The target is recombination protein NinG from Enterobacteriaceae, and the binder is a 63-residue minibinder.

Target sequence: MHKPTQRRCKICRAKFTPQFENHRWCCQEHGAEFALLELGKKKEKQRQEKAKKERAAWRKRKAAVKPLSHWEDLTQRVVNDYIRERDHDLPCISCGTWITVRWEAGHFRSRGAASHLRYNEDNIHKQCHRCNDELSSNAIPYRIGLVEKIGPERVEALENNNKPHRFTREELESIRRHYSALRRALLKKREAA

Starting design: MSEANLRIAKRYHLRLLAARSVGEVDAVLEEFRSRDEDRLPEYVARRLFRFGRAVQAEIRARS

This is the structural model for those sequences.
């Protein structure tokens, strides 16, 4: 027969011979004390889980009161980041410069004139700061460059697309997920090259 | 395109920008055509040629 393995009491650390698999105390008094400690651990875990759920619910309520324009602007920033990454190796769509203080994502048809196209990939291209801001998008060279980049048929499709569309919060979230993933993939591909 | 090839495109762009005459632009574009054009994507090469022609037009307008 093997000698019984001794354990240390979780309360007093005294060695004792366990009588069953989960025996963690040396005496009845310390068994009761151990049970109280375990109940306290359980209650603390439950309190932390409840607090986590309450914080999550509060964040949802806070997001729900933001105006649609907040989500539109957030989505535009995500799409614009993707466009600058897509066009990373290309010059300005309008003037063809490789040098600027800041790269922009310029719209062929403006967000004000064609809000239904504001997230359309064919309608947004990398543009230098001067063309975008100082020359008010520099529209004539933009069109010439765009025809050269994507062809006249796709440019005419943009010009002829006048079907209004109002984006829902759900559509905007889907657009953000999609273009965030595309941008991450482009970054990974460029790092591996 | 590779970072090395992107640097090639930027170098030609800066040389075109610095050109002071139509002939200087032609010389830069001829060197690009003969030495490095095949190393860049076709669209990028076309944009360099278009930029060179725009520089020439600007030079002609000032003279």

Every structure and every verdict on binding below comes from computation, not from measurement at the bench.

The first trial puts leucine in place of Ala9 and serine in place of His13, both on helix 1, and valine in place of Arg50 on helix 3. Predicted affinity rises, and all three mutations enter the working design. Position 9 touches the target's Trp98 before and after, and leucine's larger nonpolar side chain probably suits that ring better than alanine's. Ser13 keeps a side-chain hydrogen bond to the backbone of Trp98 but loses histidine's bond to Thr97. Arg50 gives up a salt bridge with the target's Glu148, while Val50 only grazes Ser94 and Cys95. Because the mutations came together, none can be credited alone.

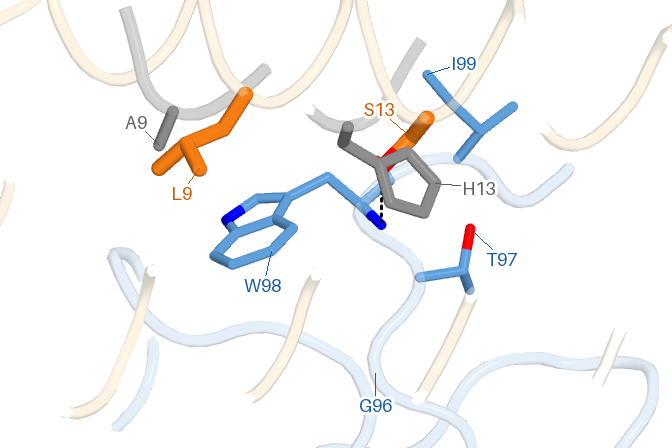
Serine in place of His13 and leucine in place of Ala9 (old side chains gray, new ones orange), near the target's Gly96, Thr97, Trp98 and Ile99 (blue). Dashes in these pictures mark polar contacts in a single prediction; only those that persist from model to model count as bonds in the text.

The second trial tests isoleucine in place of Lys10, valine in place of Ser13 and phenylalanine in place of Val50. Predicted affinity falls sharply, so the working design stands. Lys10 had rested against Trp98 and Ile99, and Ser13 had bonded to Trp98's backbone. The variant has no reliable predicted placement, so its new contacts cannot be read. One likely cost is at position 13, where valine's side chain cannot form a hydrogen bond.

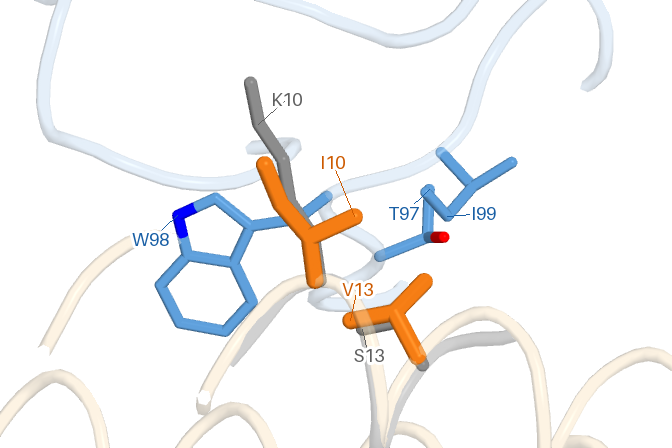
Valine in place of Ser13 and isoleucine in place of Lys10, laid onto the earlier design's pose, near the target's Thr97, Trp98 and Ile99.

On helix 3, the third trial places proline in place of Val44 and methionine in place of Arg47. Predicted affinity drops steeply, and neither mutation is kept. Arg47 had been busy: its side chain hydrogen-bonded to the backbones of Cys92, Ile93 and Ser94, formed a salt bridge with Glu148, and lay against Pro91 and Gly96. Met47 still touches Pro91, Ile93, Gly96 and Gly145, but without charge it cannot replace the polar links, which probably hurts. Pro44 meets Trp98 only lightly, where Val44 had firmer contact.

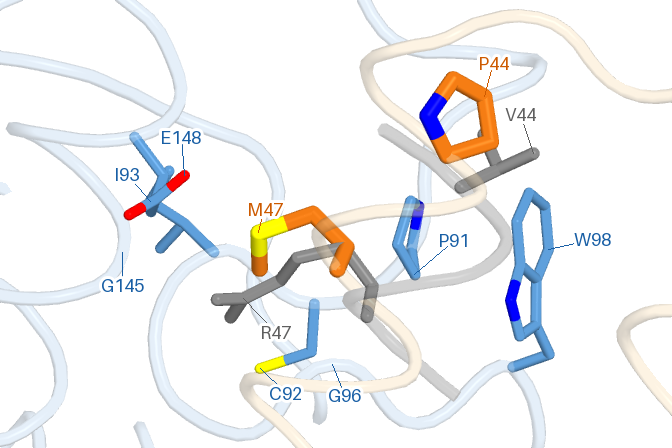
Methionine in place of Arg47 and proline in place of Val44, near the target's Pro91, Cys92, Ile93, Gly96, Trp98, Gly145 and Glu148.

The fourth trial combines serine in place of Met1, in the N-terminal loop, with alanine in place of Val44 and leucine in place of Phe51, both on helix 3. The result is a large fall in predicted affinity, and the working design is unchanged. Met1 had contacted Asp89, Val44 had met Trp98, and Phe51 had covered Cys95, Gly96 and Thr97. No trustworthy pose shows what replaced these contacts. Smaller side chains at positions 1 and 44 may leave the surface less well covered, but the blame cannot be divided.

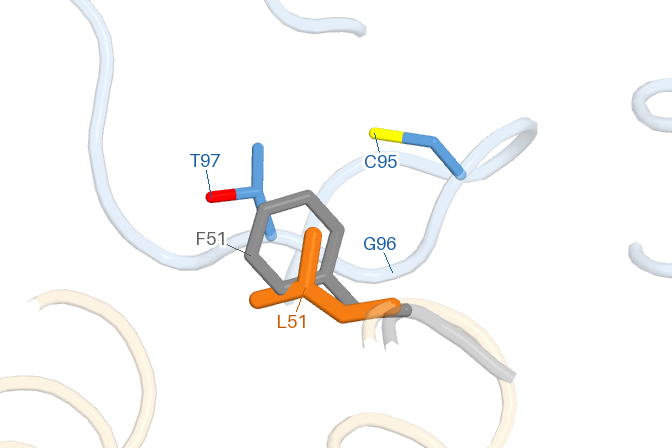
Leucine in place of Phe51, laid onto the earlier design's pose, near the target's Cys95, Gly96 and Thr97.

The fifth trial introduces asparagine in place of Met1, glutamate in place of Leu17 on helix 1, and asparagine in place of Tyr43 on helix 3. Again predicted affinity falls sharply, and nothing carries forward. Tyr43 had rested against Leu90, Glu148 and Lys149, while Leu17 had made slight contact with Ile99. The model is unsure where this variant sits. Asparagine lacks tyrosine's aromatic ring, a plausible loss beside Leu90, though the other two mutations may matter as much.

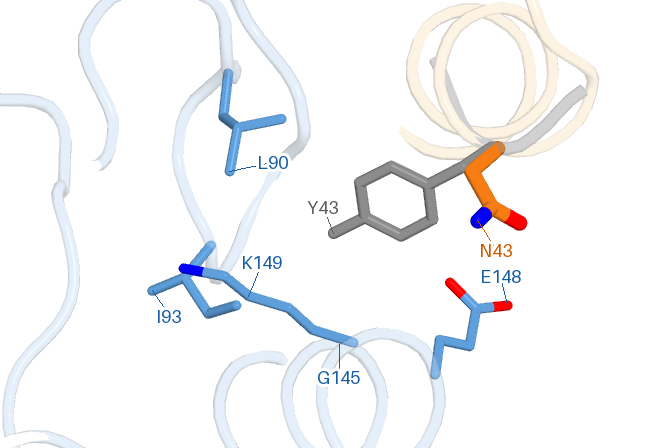
Asparagine in place of Tyr43, laid onto the earlier design's pose, near the target's Leu90, Ile93, Gly145, Glu148 and Lys149.

Two helix 1 mutations make up the sixth trial: isoleucine in place of Leu9 and alanine in place of Ser13. Predicted affinity is far lower, and the working design keeps both its residues. Leu9 had lain against Trp98, and Ser13 had hydrogen-bonded to that residue's backbone. The new interface is not predicted with confidence. Alanine has no hydroxyl group to make Ser13's bond, which may explain part of the loss; the contacts do not show what isoleucine contributes.

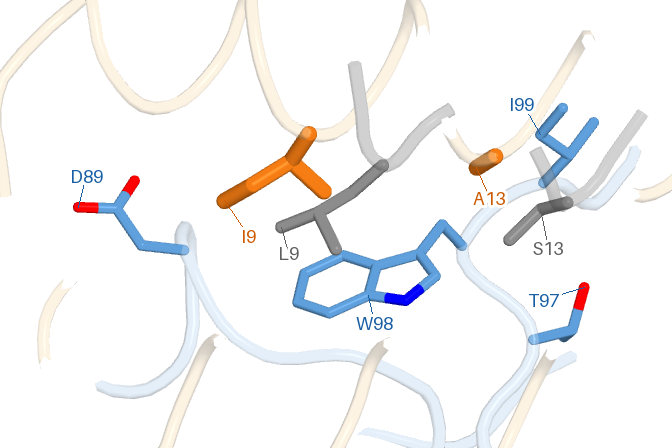
Alanine in place of Ser13 and isoleucine in place of Leu9, near the target's Asp89, Thr97, Trp98 and Ile99.

In the seventh trial, phenylalanine stands in place of Leu9 and methionine in place of Leu14, also on helix 1. Predicted affinity plunges, and the working design remains as it was. Leu9 had touched Trp98 and Leu14 had touched Ile99. Both replacements are nonpolar, so polarity does not explain the result. Phenylalanine's bulk may be hard to fit, but without a dependable pose this stays a guess.

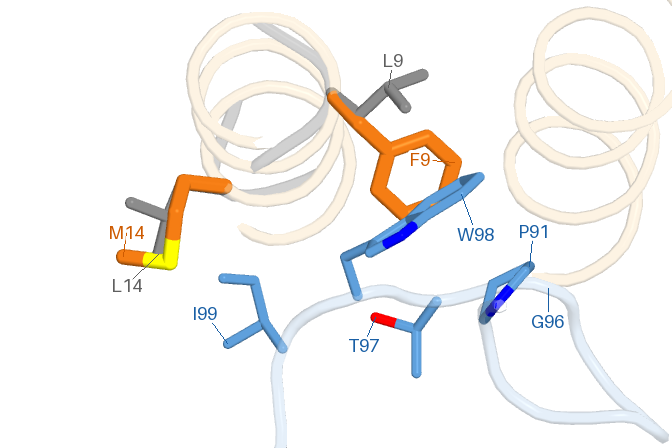
Phenylalanine in place of Leu9 and methionine in place of Leu14, laid onto the earlier design's pose, near the target's Pro91, Gly96, Thr97, Trp98 and Ile99.

The eighth trial sets alanine in place of Arg47 and arginine in place of Val50, both on helix 3. Predicted affinity falls by a large margin, and the mutations are dropped. Arg47 had supplied hydrogen bonds to the backbones of Cys92, Ile93 and Ser94 as well as the salt bridge with Glu148. Val50 had made only faint contact with Ser94 and Cys95. The variant's own contacts are unresolved, but alanine is too short and uncharged to do Arg47's work, a probable cause of the fall.

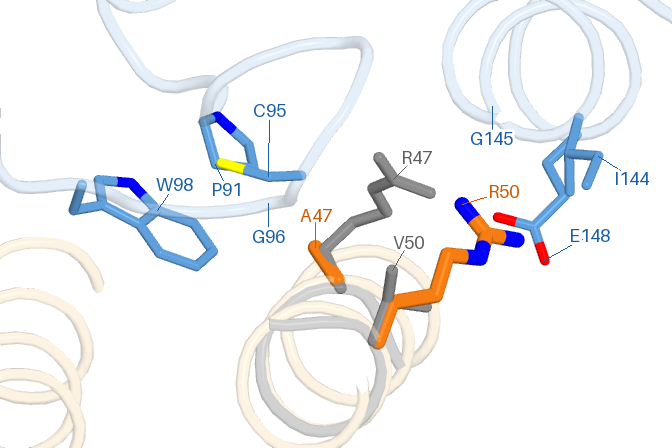
Alanine in place of Arg47 and arginine in place of Val50, laid onto the earlier design's pose, near the target's Pro91, Cys95, Gly96, Trp98, Ile144, Gly145 and Glu148.

The ninth trial pairs glutamate in place of Lys10, on helix 1, with serine in place of Arg46, on helix 3. A steep fall in predicted affinity follows, leaving the working design intact. Lys10 had lain against Trp98 and Ile99, and Arg46 had brushed Glu148. No clear interface emerges for the pair. Losing positive charge near the acidic Glu148 may contribute, although the two effects cannot be separated.

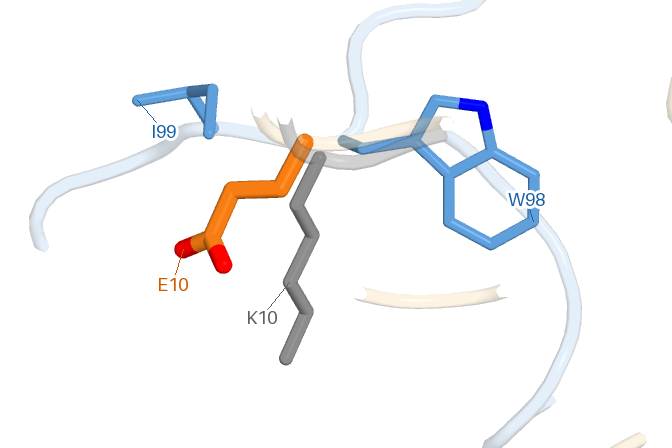
Glutamate in place of Lys10, near the target's Trp98 and Ile99.

The tenth trial returns to helix 3, with proline in place of Val44 and tyrosine in place of Phe51. Predicted affinity rises, and both mutations join the working design. Pro44 rests against Trp98, as Val44 did. Tyr51 keeps the backbone-to-backbone hydrogen bond with Cys95 and the contacts with Cys95, Gly96 and Thr97. The listed contacts therefore do not explain the gain, nor show which mutation supplies it. Proline also featured in the third trial's sharp fall, so its partners evidently matter.

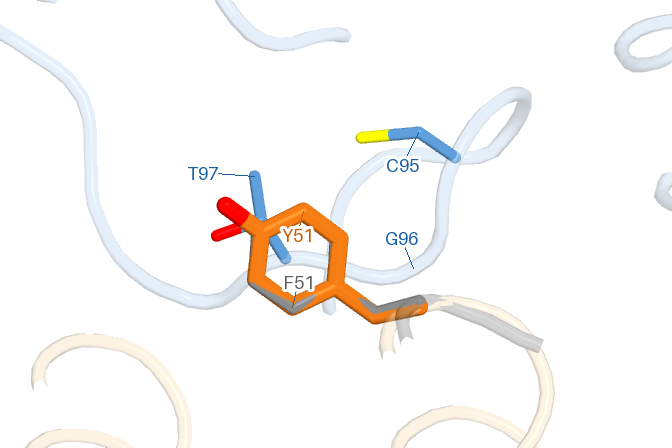
Tyrosine in place of Phe51, near the target's Cys95, Gly96 and Thr97.

The eleventh trial brings phenylalanine in place of Met1, valine in place of Leu17 and methionine in place of Arg47. Predicted affinity falls sharply, and the working design holds. Met1 had contacted Asp89, partly through a backbone hydrogen bond, and Leu17 had only skimmed Ile99. Arg47 had held its bonds to the loop backbone and to Glu148. With no firm pose to inspect, the loss of arginine's charge is the likeliest explanation, not a proven one.

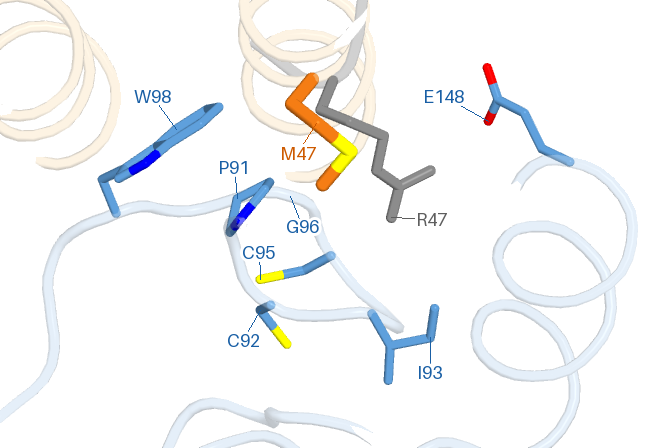
Methionine in place of Arg47, laid onto the earlier design's pose, near the target's Pro91, Cys92, Ile93, Cys95, Gly96, Trp98 and Glu148.

For the twelfth trial, glutamine goes in place of Lys10, alanine in place of Leu17 and arginine in place of Ser34 on helix 2. Predicted affinity is essentially unchanged, and the working design is retained. Gln10 touches both Trp98 and Ile99, whereas Lys10 had touched only Ile99. Ala17 loses a slight contact with Ile99, and position 34 meets no target residue either way. Elsewhere Met1 gains contact with Trp98 as Leu6 loses Asp89. These small exchanges may simply balance.

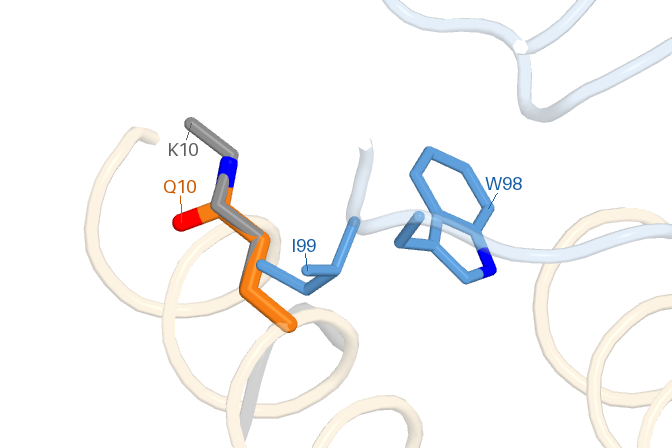
Glutamine in place of Lys10, near the target's Trp98 and Ile99.

The thirteenth trial has alanine in place of Leu17, methionine in place of Arg47 and tyrosine in place of Phe49 on helix 3. Predicted affinity falls, and the working design does not change. Met47 still covers Pro91 and Gly96 but loses the hydrogen bonds to the loop backbone and the salt bridge with Glu148. Position 49 does not reach the target in either form. Ser13 gains a hydrogen bond to Thr97 and Tyr43 gains contact with Lys149, yet these probably do not offset what Arg47 provided.

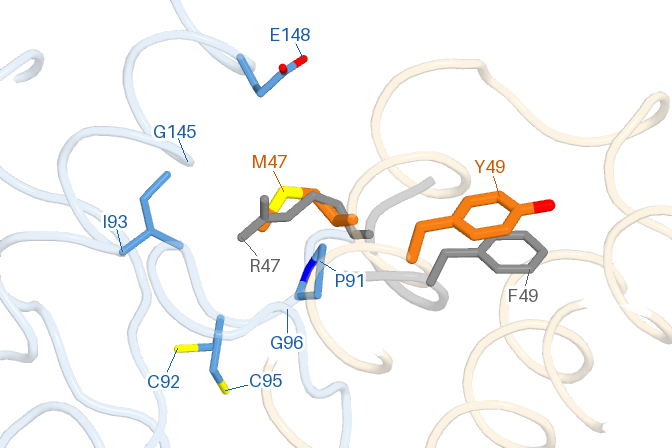
Methionine in place of Arg47 and tyrosine in place of Phe49, near the target's Pro91, Cys92, Ile93, Cys95, Gly96, Gly145 and Glu148.

The fourteenth trial joins glutamine in place of Lys10 to methionine in place of Arg47. Predicted affinity falls sharply, and neither is adopted. Gln10 moves its contact from Ile99 to Trp98, and Leu6 loses Asp89. Met47 keeps Pro91 and Gly96 without arginine's polar links. Since glutamine at position 10 was part of a neutral combination in the twelfth trial, the loss of Arg47 is the stronger suspect.

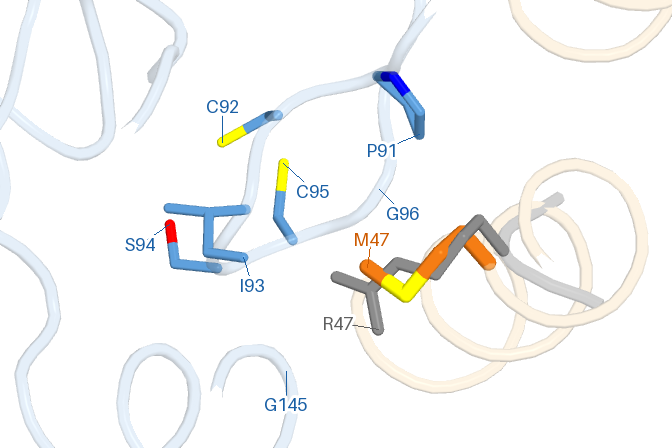
Methionine in place of Arg47, near the target's Pro91, Cys92, Ile93, Ser94, Cys95, Gly96 and Gly145.

The fifteenth trial uses arginine in place of Leu14 and methionine in place of Arg47. Predicted affinity falls, and the working design stays put. Arg14 still touches Ile99, as Leu14 did, but Lys10 and Ser13 lose their contacts there. Met47 again lacks the bonds to the loop backbone and Glu148. A positive charge at position 14 does not replace one at position 47, a likely reason for the decline.

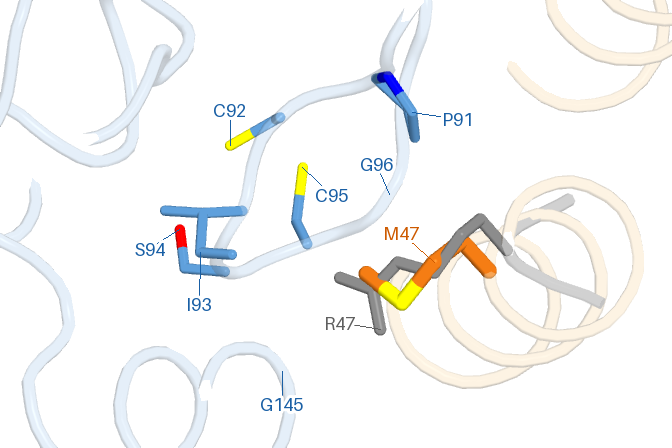
Methionine in place of Arg47, near the target's Pro91, Cys92, Ile93, Ser94, Cys95, Gly96 and Gly145.

The sixteenth trial sets glutamine in place of Lys10 and alanine in place of Ser63, in the C-terminal loop. Predicted affinity barely shifts, and the working design is kept. Gln10 contacts Ile99 just as Lys10 did, and position 63 is away from the target in both forms. Leu6 loses its contact with Asp89. Glutamine, though uncharged, is probably long enough to fill lysine's modest role.

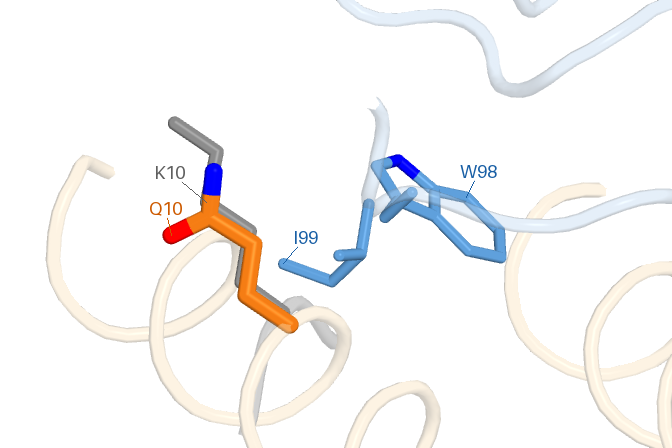
Glutamine in place of Lys10, near the target's Trp98 and Ile99.

The seventeenth trial changes helix 3 with arginine in place of Tyr43, serine in place of Pro44 and tryptophan in place of Val50. Predicted affinity falls sharply, and the working design survives. Trp50 gains a side-chain hydrogen bond to the backbone of Ser94 and touches Cys95 and Ile144. Ser44 still meets Trp98. Arg43, however, loses Leu90 and only lightly touches Glu148 and Lys149. The loss of tyrosine's aromatic surface may outweigh the new contacts, but the three mutations cannot be separated.

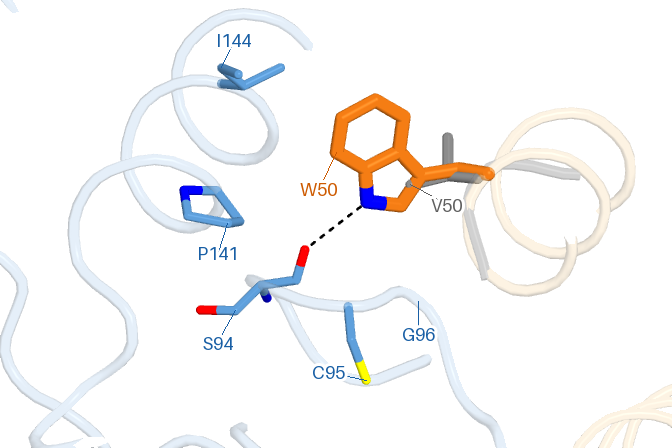
Tryptophan in place of Val50, near the target's Ser94, Cys95, Gly96, Pro141 and Ile144.

With the last trial told, the best design is the one formed in the tenth. It carries Leu9, Ser13, Pro44, Val50 and Tyr51, and its predicted affinity is far above the start's.

Final design: MSEANLRILKRYSLRLLAARSVGEVDAVLEEFRSRDEDRLPEYPARRLFVYGRAVQAEIRARS

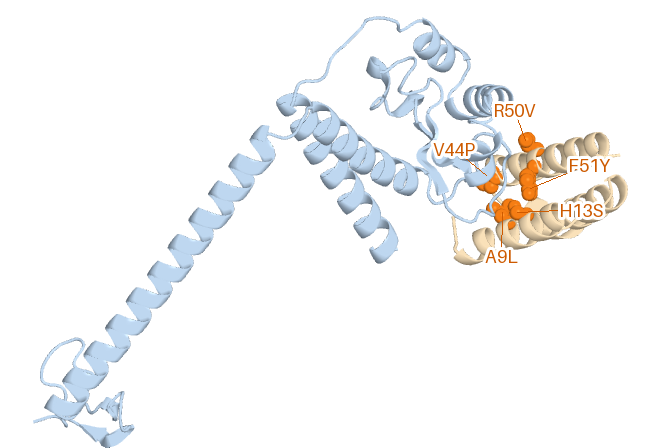
The whole final complex, with the target pale blue, the binder pale orange, and the side chains that differ from the start shown as orange spheres.

The predictions favor a binder that answers two features of this target: the loop from His88 to Ile99, and the nearby helix carrying Glu148. Arg47 appears to be the key polar position. Its side chain bonds to the backbones of Cys92, Ile93 and Ser94 and pairs with Glu148, and every combination that replaced it, with methionine or alanine, was predicted to bind less well. It was never changed alone, but the pattern is consistent.

Trp98 favors nonpolar neighbors, here Leu9 and Pro44, with Ser13 bonding to its backbone. Isoleucine or phenylalanine at position 9, and valine or alanine at position 13, appeared only in combinations that fell sharply. Leu14 supplies nonpolar contact with Ile99. Tyr43 offers an aromatic surface to Leu90, and an aromatic residue at position 51 suits the stretch from Cys95 to Thr97; the alternatives tried at both positions came with losses, though never in isolation.

Position 10 is more forgiving: glutamine is tolerated while Arg47 remains, but isoleucine and glutamate came with sharp falls. At position 50, small Val50 belongs to the best design, whereas phenylalanine, arginine and tryptophan arrived in failing combinations. The safest course is to keep Arg47, maintain nonpolar cover over Trp98, and avoid trading established contacts for bulk or charge elsewhere.